# Nanobody variants against the ribonuclease P protein

The target is the protein component of bacterial ribonuclease P.

Target sequence: MLARANRIVRADDYRTTVRRGRKSGTAHSVVYVRRRDDGMVRFGFIVAKTVGNAVVRNTVRRRLKGVCHELLPTLPPGVDVVIRALPGSPDVAWSTLLTDISEVVDRGVRA

Starting nanobody, numbered sequentially along the chain: DVQLVESGGGLVQPGGSLRLSCAASGFNSDIKAMGWFRQAPGKEREFIGTINLKYGIKFYAVSEKGRFTISRDNSKNTLYLQMNSLRPEDTAVYYCAAIGVSSGGAQLQYWGQGTLVTVSS

The two are predicted to dock like this:
Amino acid sequence: MLARANRIVRADDYRTTVRRGRKSGTAHSVVYVRRRDDGMVRFGFIVAKTVGNAVVRNTVRRRLKGVCHELLPTLPPGVDVVIRALPGSPDVAWSTLLTDISEVVDRGVRA
Amino acid sequence: DVQLVESGGGLVQPGGSLRLSCAASGFNSDIKAMGWFRQAPGKEREFIGTINLKYGIKFYAVSEKGRFTISRDNSKNTLYLQMNSLRPEDTAVYYCAAIGVSSGGAQLQYWGQGTLVTVSS
Repeated sequence: MLARANRIVRADDYRTTVRRGRKSGTAHSVVYVRRRDDGMVRFGFIVAKTVGNAVVRNTVRRRLKGVCHELLPTLPPGVDVVIRALPGSPDVAWSTLLTDISEVVDRGVRA
Repeated sequence: DVQLVESGGGLVQPGGSLRLSCAASGFNSDIKAMGWFRQAPGKEREFIGTINLKYGIKFYAVSEKGRFTISRDNSKNTLYLQMNSLRPEDTAVYYCAAIGVSSGGAQLQYWGQGTLVTVSS
């Protein structure tokens, strides 16, 4: 379970990550990665109505939080990651979601 | 108590190969991954790659794409780093790490003592 300290909650932090972060995509998600100097690793989620109804959107958010929880220990400190779900994301297998997002985040962190 | 013991370092010629081992014990439930890092003289510690313990999914530093391979035996107690096409700039102390997350979200890192790899004619 992703702890509250690892969640992006402020709108300004979301905006900065989307605007200034490195953008990369998969078939099911757009991922923005921004490096800070230090501090907690944090994740934010954007799941718009185009992804599905409220039940589907909540399920997608929960799955993405789980992916981020598994990814968190591998990241350097001071990393902010925003993940925007795309309409195909509800249909993606867990292992594919984890693999694809992990690869894209790692690329953004190392770049 | 988490313990990590690296072995397999040594002197190797450019173009050669070397396999490092990391014997691990004492993991707690907060440990989620293992990985390899290295530190060359006068440089900061550098990420090489990790493997997720639950799913077996591997992540490698972009700069090391294709030359280094992380693996773990089926018993889950030994991590390996296969290094091919070695170059003098790969000379460094190589560290095994166990990596986790506390319940409060803080990253946890446990390190071995390191094993020296020297790539030289």

All structures and binding outcomes here are computed predictions, not measurements.

## CDR3, CDR2 and the target's E70–P77 stretch

Design 1. The starting nanobody is the first reference, meaning the best design so far, on which edits are made. Its V101, in CDR3, rests against target L72 and P73. What does V101Y do?

Prediction: A large loss. No reliable binding arrangement emerges, which suggests that the tyrosine ring is too bulky for the space valine occupies. V101 stays.

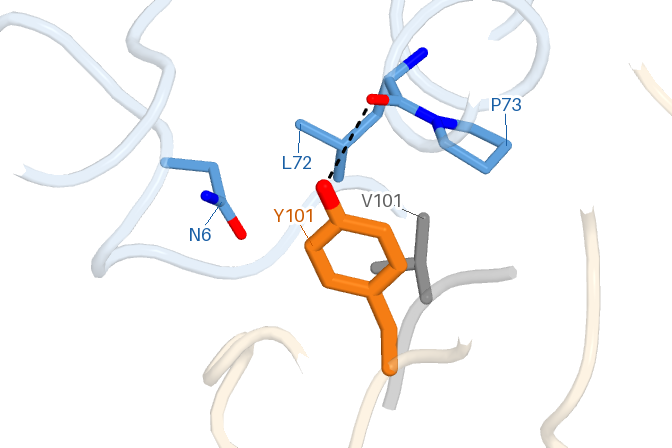
V101Y, with the old side chain in gray, the new one in orange, and target N6, L72 and P73 in blue. Each close-up shows one of several predicted models, with close polar atoms joined by dashes; the text goes by what most predictions agree on, which may be fewer bonds.

Design 2. Q107 in CDR3 hydrogen-bonds to the backbone of target L72 and L75 and also lies against L72. How does Q107W fare?

Prediction: The calculation strongly disfavors it and cannot place the nanobody with confidence. Tryptophan probably cannot reproduce the hydrogen bonds of glutamine's slim amide. The reference keeps Q107.

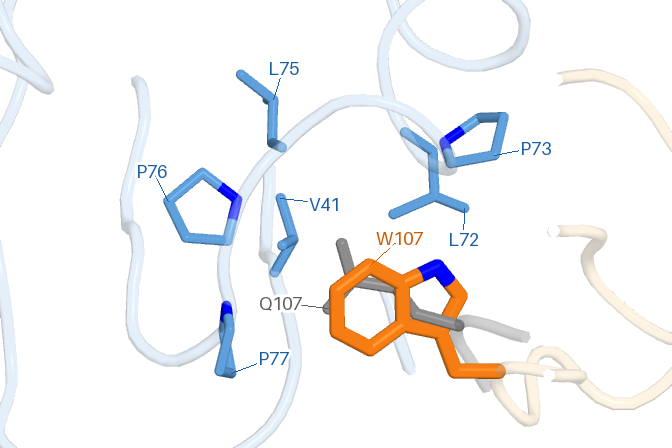
Q107W beside target V41, L72, P73 and L75–P77.

Design 3. In CDR2, T50 grazes target T74, and Y55 lies against target E70, W94 and L98. Binder V101 meets target L72 and P73. What if T50L, Y55R and V101Y are combined?

Prediction: The set brings a large predicted loss and is dropped. The model offers no dependable contacts to inspect. Since V101Y fares badly alone, this says little about the other two edits.

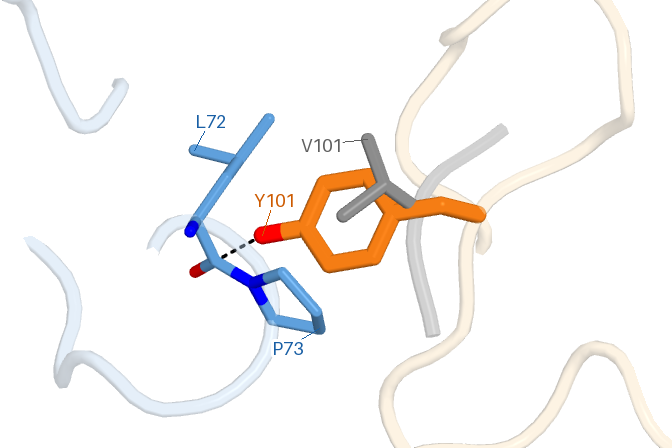
The V101Y edit of this design, with target L72 and P73.

Design 4. The backbone of G105 in CDR3 hydrogen-bonds to target N6. What follows when G105I adds a branched side chain?

Prediction: A large loss follows, and the binding geometry becomes uncertain. Glycine takes little room and allows backbone angles that other residues resist, and either property may matter here. G105 remains.

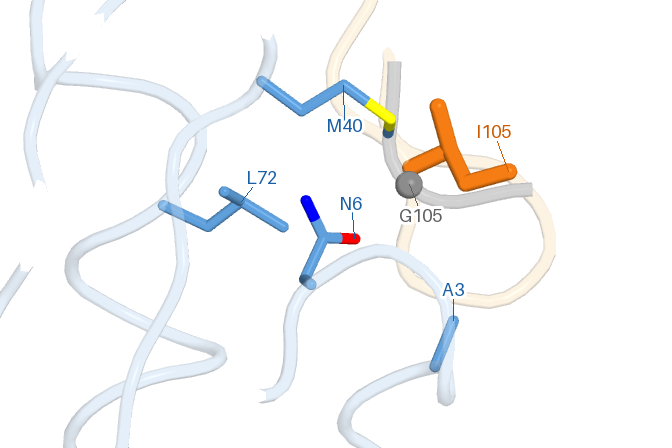
G105I among target A3, N6, M40 and L72.

Design 5. Binder Q107 reaches the backbone of target L72 and L75 with its amide. What is the effect of Q107D?

Prediction: Aspartate is strongly disfavored by the calculation, leaving no trustworthy complex. It is shorter than glutamine, and its charged side chain cannot donate hydrogen bonds to backbone carbonyls, a likely reason for the loss. The reference stands.

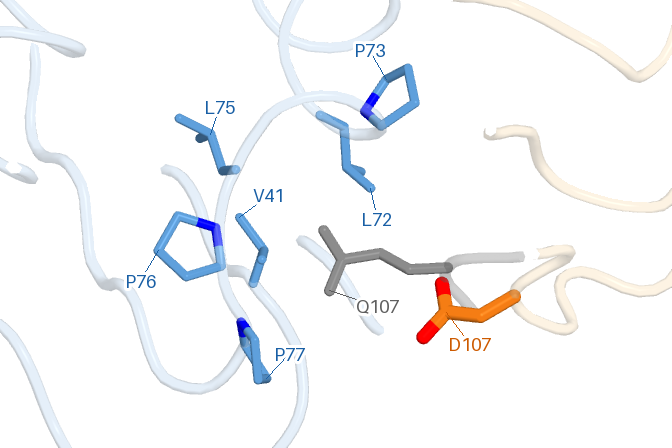
Q107D laid onto the reference's pose, with target V41, L72, P73 and L75–P77.

Design 6. K54 in CDR2 makes only glancing contact with target E70. How does K54N compare?

Prediction: This is a predicted loss, so K54 is kept. Asparagine skims E70 much as lysine does, and the contacts do not explain the difference. Lysine's positive charge may attract the glutamate even without close contact.

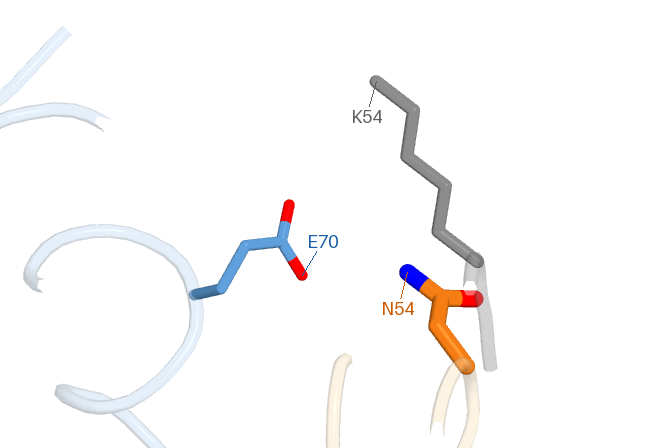
K54N near target E70.

## The rim of the site and the surface around target P73

Design 7. Q109, near the end of CDR3, has no consistent contact with the target. What happens with Q109Y?

Prediction: A large predicted gain makes this the new reference, and Y109 is carried forward. The tyrosine only brushes target L75 and P77. Its ring may shelter that nonpolar edge or steady CDR3, but such light contact does not account for the size of the gain.

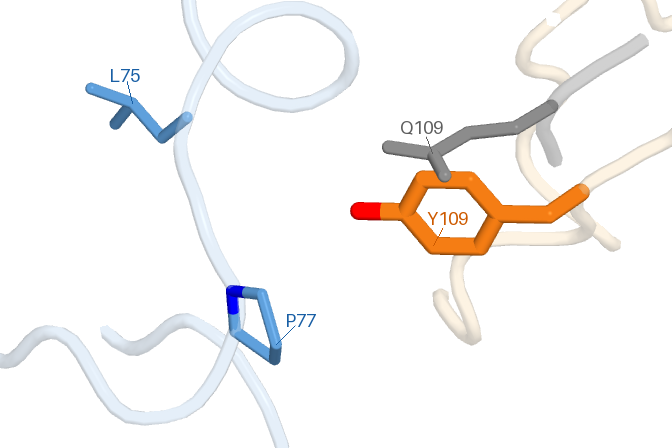
Q109Y with target L75 and P77.

Design 8. K32 in CDR1 leans on target P73. What does the calculation make of K32W?

Prediction: It strongly disfavors the edit, and K32 stays. Tryptophan still meets P73 and also reaches target H69, so lost contact is not the explanation. The cost may come from accommodating a rigid ring or removing a positive charge.

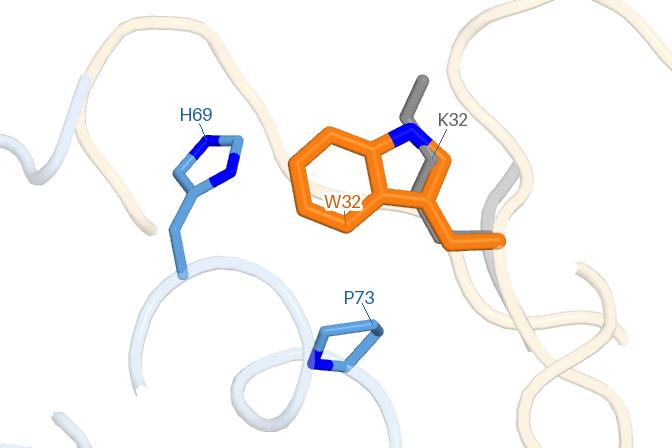
K32W next to target H69 and P73.

Design 9. I99 in CDR3 also sits against target P73. How does the smaller side chain of I99V do?

Prediction: There is essentially no change, and the reference retains I99. Valine preserves the contact with P73, suggesting that isoleucine's extra carbon contributes little.

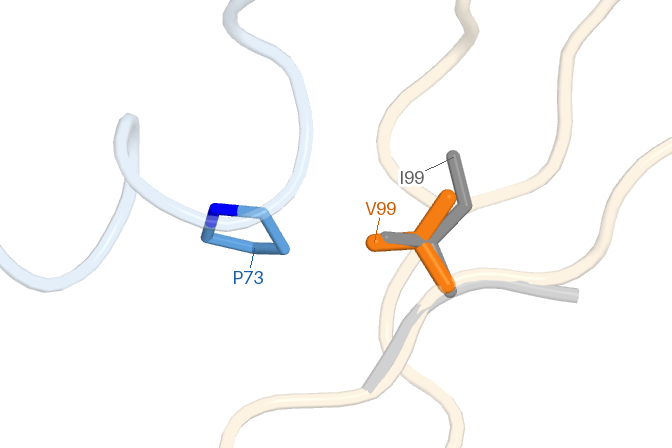
I99V beside target P73.

Design 10. In the current reference, binder T50 rests on target T74 and hydrogen-bonds to its backbone. Binder V101 contacts target L72 and P73, while binder Y109 skims target L75 and P77. What comes of T50H, V101F and Y109T together?

Prediction: The result is a large predicted loss with no convincing bound arrangement, and none of the edits is kept. The ring at binder position 101 recalls V101Y, but losing T50's hydrogen bond or the favored Y109 could also contribute.

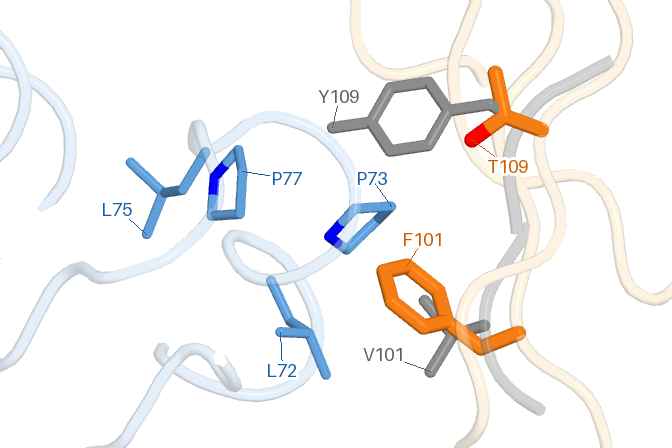
V101F and Y109T laid onto the reference's pose, with target L72, P73, L75 and P77.

Design 11. Binder V101 lies on target L72 and P73. What does V101I, one carbon larger, bring?

Prediction: The design is about level with the reference, which keeps V101. Isoleucine touches the same residues, and elsewhere binder E64 forms a salt bridge with target R110. Position 101 appears to accept a branched aliphatic side chain more readily than an aromatic one.

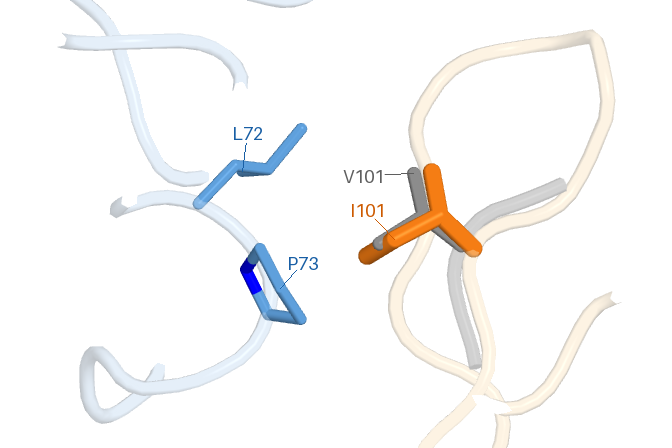
V101I with target L72 and P73.

Design 12. Y55 in CDR2 now lies against target E70 and L98. How does Y55D fare?

Prediction: It is disfavored by the calculation, and Y55 remains. Aspartate gives up the ring's packing and puts a negative charge near E70. Repulsion between the two acids probably adds to the cost of the lost contact.

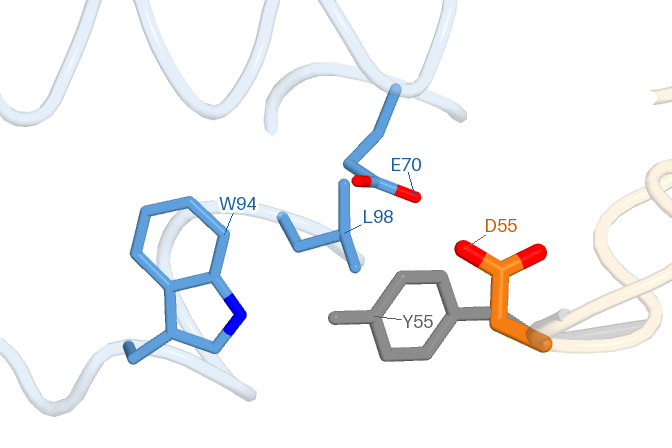
Y55D with target E70, W94 and L98.

Design 13. A33 in CDR1 contacts target P73 and T74. In CDR3, I99 meets target P73, and G100 has no lasting target contact. What do A33S, I99M and G100S do together?

Prediction: They give a predicted gain, and all three enter the reference. S33 hydrogen-bonds to the backbone of P73 and rests on T74, M99 only grazes P73, and S100 still lacks a steady partner. Elsewhere, binder N52 gains a hydrogen bond to target T74, and binder V62 meets target A111. The added polar contacts may help, but no single edit can take the credit.

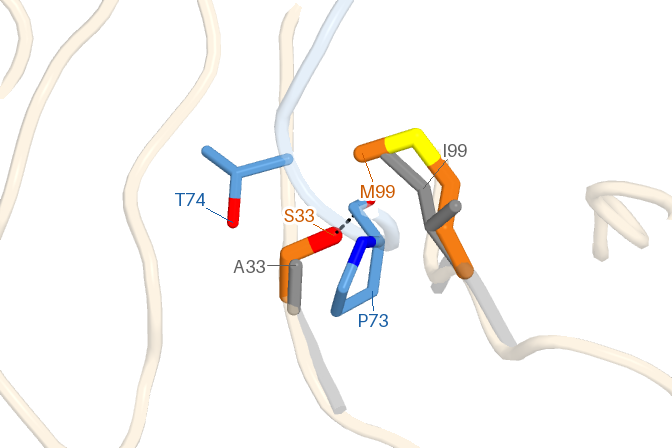
A33S and I99M beside target P73 and T74.

## The target's C-terminal helix and N-terminal loop

Design 14. I57 in CDR2 nestles against target L71, L98 and S102. In CDR3, A106 brushes target M40, and Q107 hydrogen-bonds to the backbone of target L72 and L75. What about I57Y, A106G and Q107F?

Prediction: The calculation strongly disfavors the set, so the reference is unchanged. Y57 keeps L98 and S102 but loses L71, while G106 still skims M40. F107 lies against target V41, L72, P73 and L75 without glutamine's hydrogen bonds, and binder S33 loses its packing on target T74. The missing bonds are a plausible cause, in line with the other Q107 edits, though this design does not isolate them.

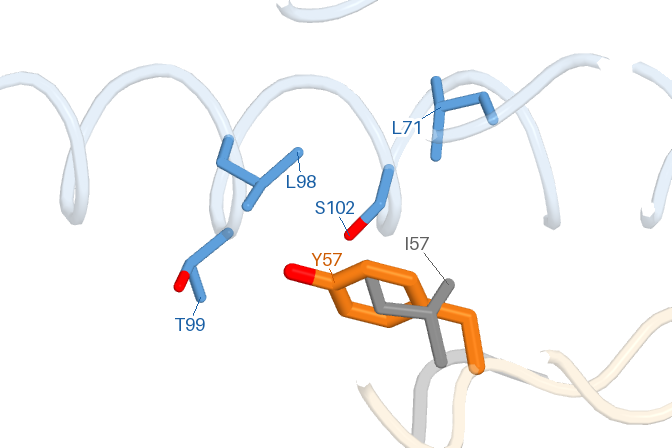
I57Y among target L71, L98, T99 and S102.

Design 15. Binder G105 makes its backbone hydrogen bond to target N6. What does the added methyl group of G105A do?

Prediction: A loss is predicted, and glycine stays. The hydrogen bond survives, so that contact does not explain the result. Even a methyl group may crowd the site or strain the turn of the loop.

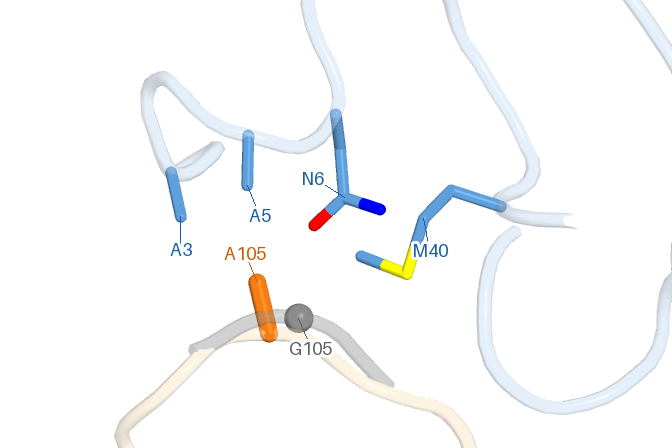
G105A near target A3, A5, N6 and M40.

Design 16. Binder I57 touches target L71, L98 and S102. How does I57V compare?

Prediction: It is neither favored nor disfavored, and I57 is retained. Valine keeps only the contact with S102, which binder F59 now touches too. That adjustment may offset valine's shorter reach.

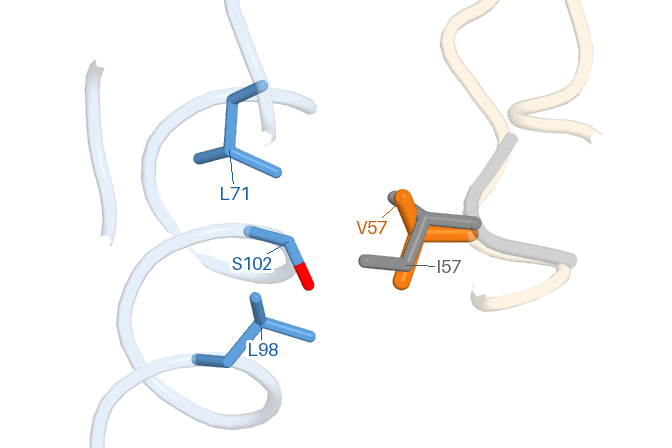
I57V with target L71, L98 and S102.

Design 17. At the same site, where binder I57 meets target L71, L98 and S102, what does I57Q do?

Prediction: Glutamine brings a large predicted loss and is not kept. It contacts only S102, while binder Y55 gains target W94 and binder V62 loses target A111. Valine also gives up L71 and L98, so those contacts alone cannot explain the outcome. A polar amide may be costly beside these leucines in a way that valine is not.

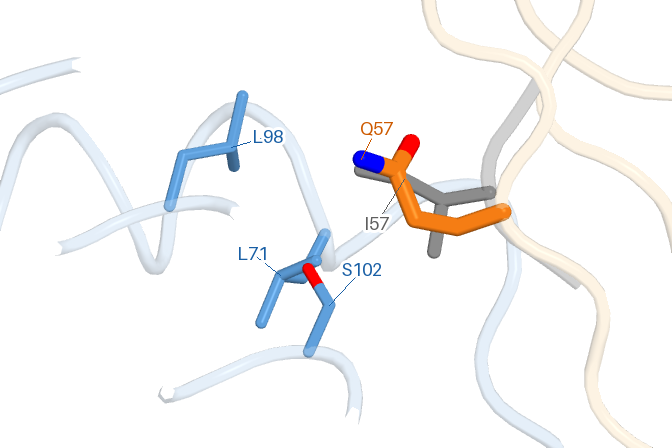
I57Q with target L71, L98 and S102.

Design 18. Binder G105 still hydrogen-bonds through its backbone to target N6. How does G105I fare in the current reference?

Prediction: Once more it is strongly disfavored by the calculation, and G105 stays. Isoleucine loses the bond to N6 and merely grazes target A3. Binder S33 gains packing on target P73, but binder Q107 loses its bonds to target L72 and L75, and binder Y60 loses its backbone bond to target D106. Bulk here seems to shift the nanobody enough to disturb distant contacts.

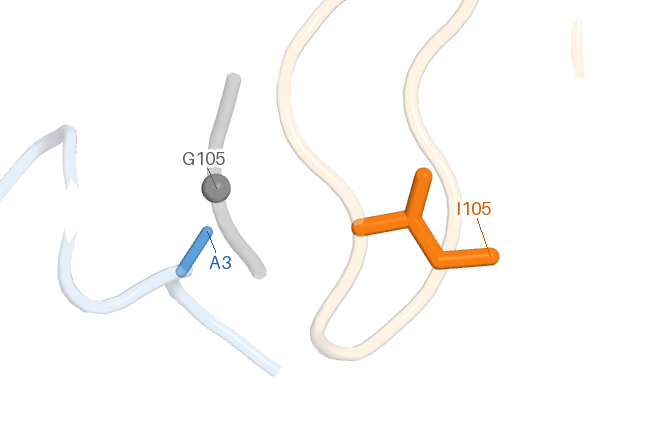
G105I near target A3, with the reference binder laid onto the new pose.

## CDR1 and target T74

Design 19. S33 in CDR1 hydrogen-bonds to the backbone of target P73 and lies against target T74. What is the effect of S33G?

Prediction: The edit is favored by the calculation and joins the reference. Glycine loses the bond to P73 and only brushes T74. Binder N52 also gives up its hydrogen bond and packing with T74, while binder M99 settles against that residue. Removing the side chain may let the loops fit better around T74, outweighing the lost bonds.

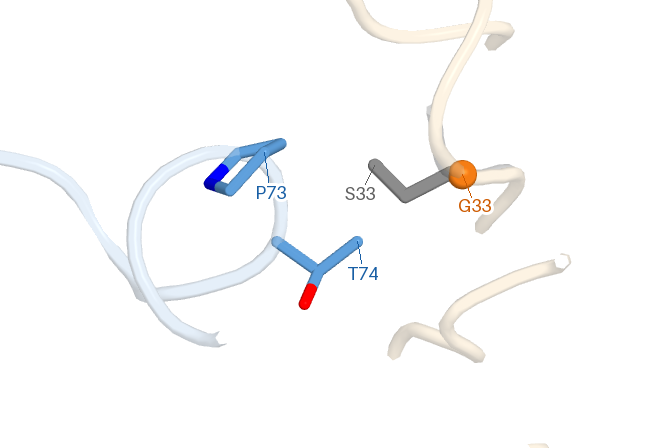
S33G beside target P73 and T74.

## The whole interface

Design 19 is the best overall, with a confidently modelled interface and a large predicted gain over the start. Relative to the starting nanobody, it carries A33G, I99M, G100S and Q109Y.

Final sequence: DVQLVESGGGLVQPGGSLRLSCAASGFNSDIKGMGWFRQAPGKEREFIGTINLKYGIKFYAVSEKGRFTISRDNSKNTLYLQMNSLRPEDTAVYYCAAMSVSSGGAQLYYWGQGTLVTVSS

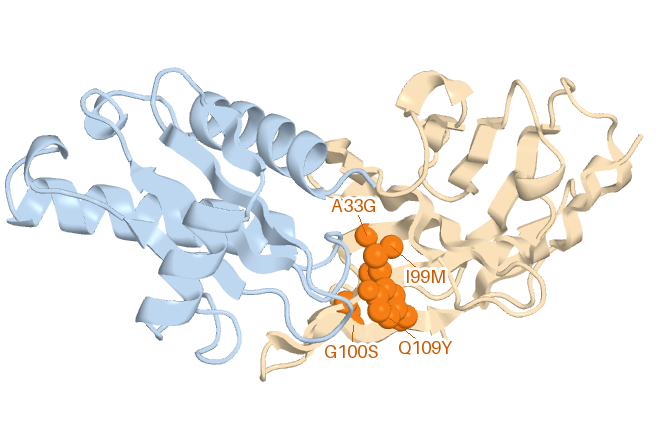
The final complex, with the target in pale blue, the binder in pale orange, and side chains that differ from the start as orange spheres.

The predictions favor a binder that fits closely around the target's E70–P77 stretch and hydrogen-bonds to its exposed backbone. Binder Q107 bonds to the backbone of target L72 and L75, and every design replacing it is strongly disfavored. Binder T50 and N52 bond to the backbone of target T74 and E70, respectively. Binder F47 and F59 add aromatic contacts, and binder Y60 and A61 reach the target's C-terminal end, although none of these six positions is tested alone.

In CDR3, the calculation prefers valine or isoleucine at 101, glycine at 105 beside target N6, and tyrosine over glutamine at 109. In CDR2, it favors isoleucine or valine at 57, tyrosine over aspartate at 55, and lysine over asparagine at 54. In CDR1, it favors lysine over tryptophan at 32 and glycine over serine at 33. Binder M99 and S100 are supported only as part of a combined change.

On the binder, the predictions argue against large rings at 32, 101 and 107, aspartate at 55 or 107, a polar amide at 57, and even a small side chain at 105.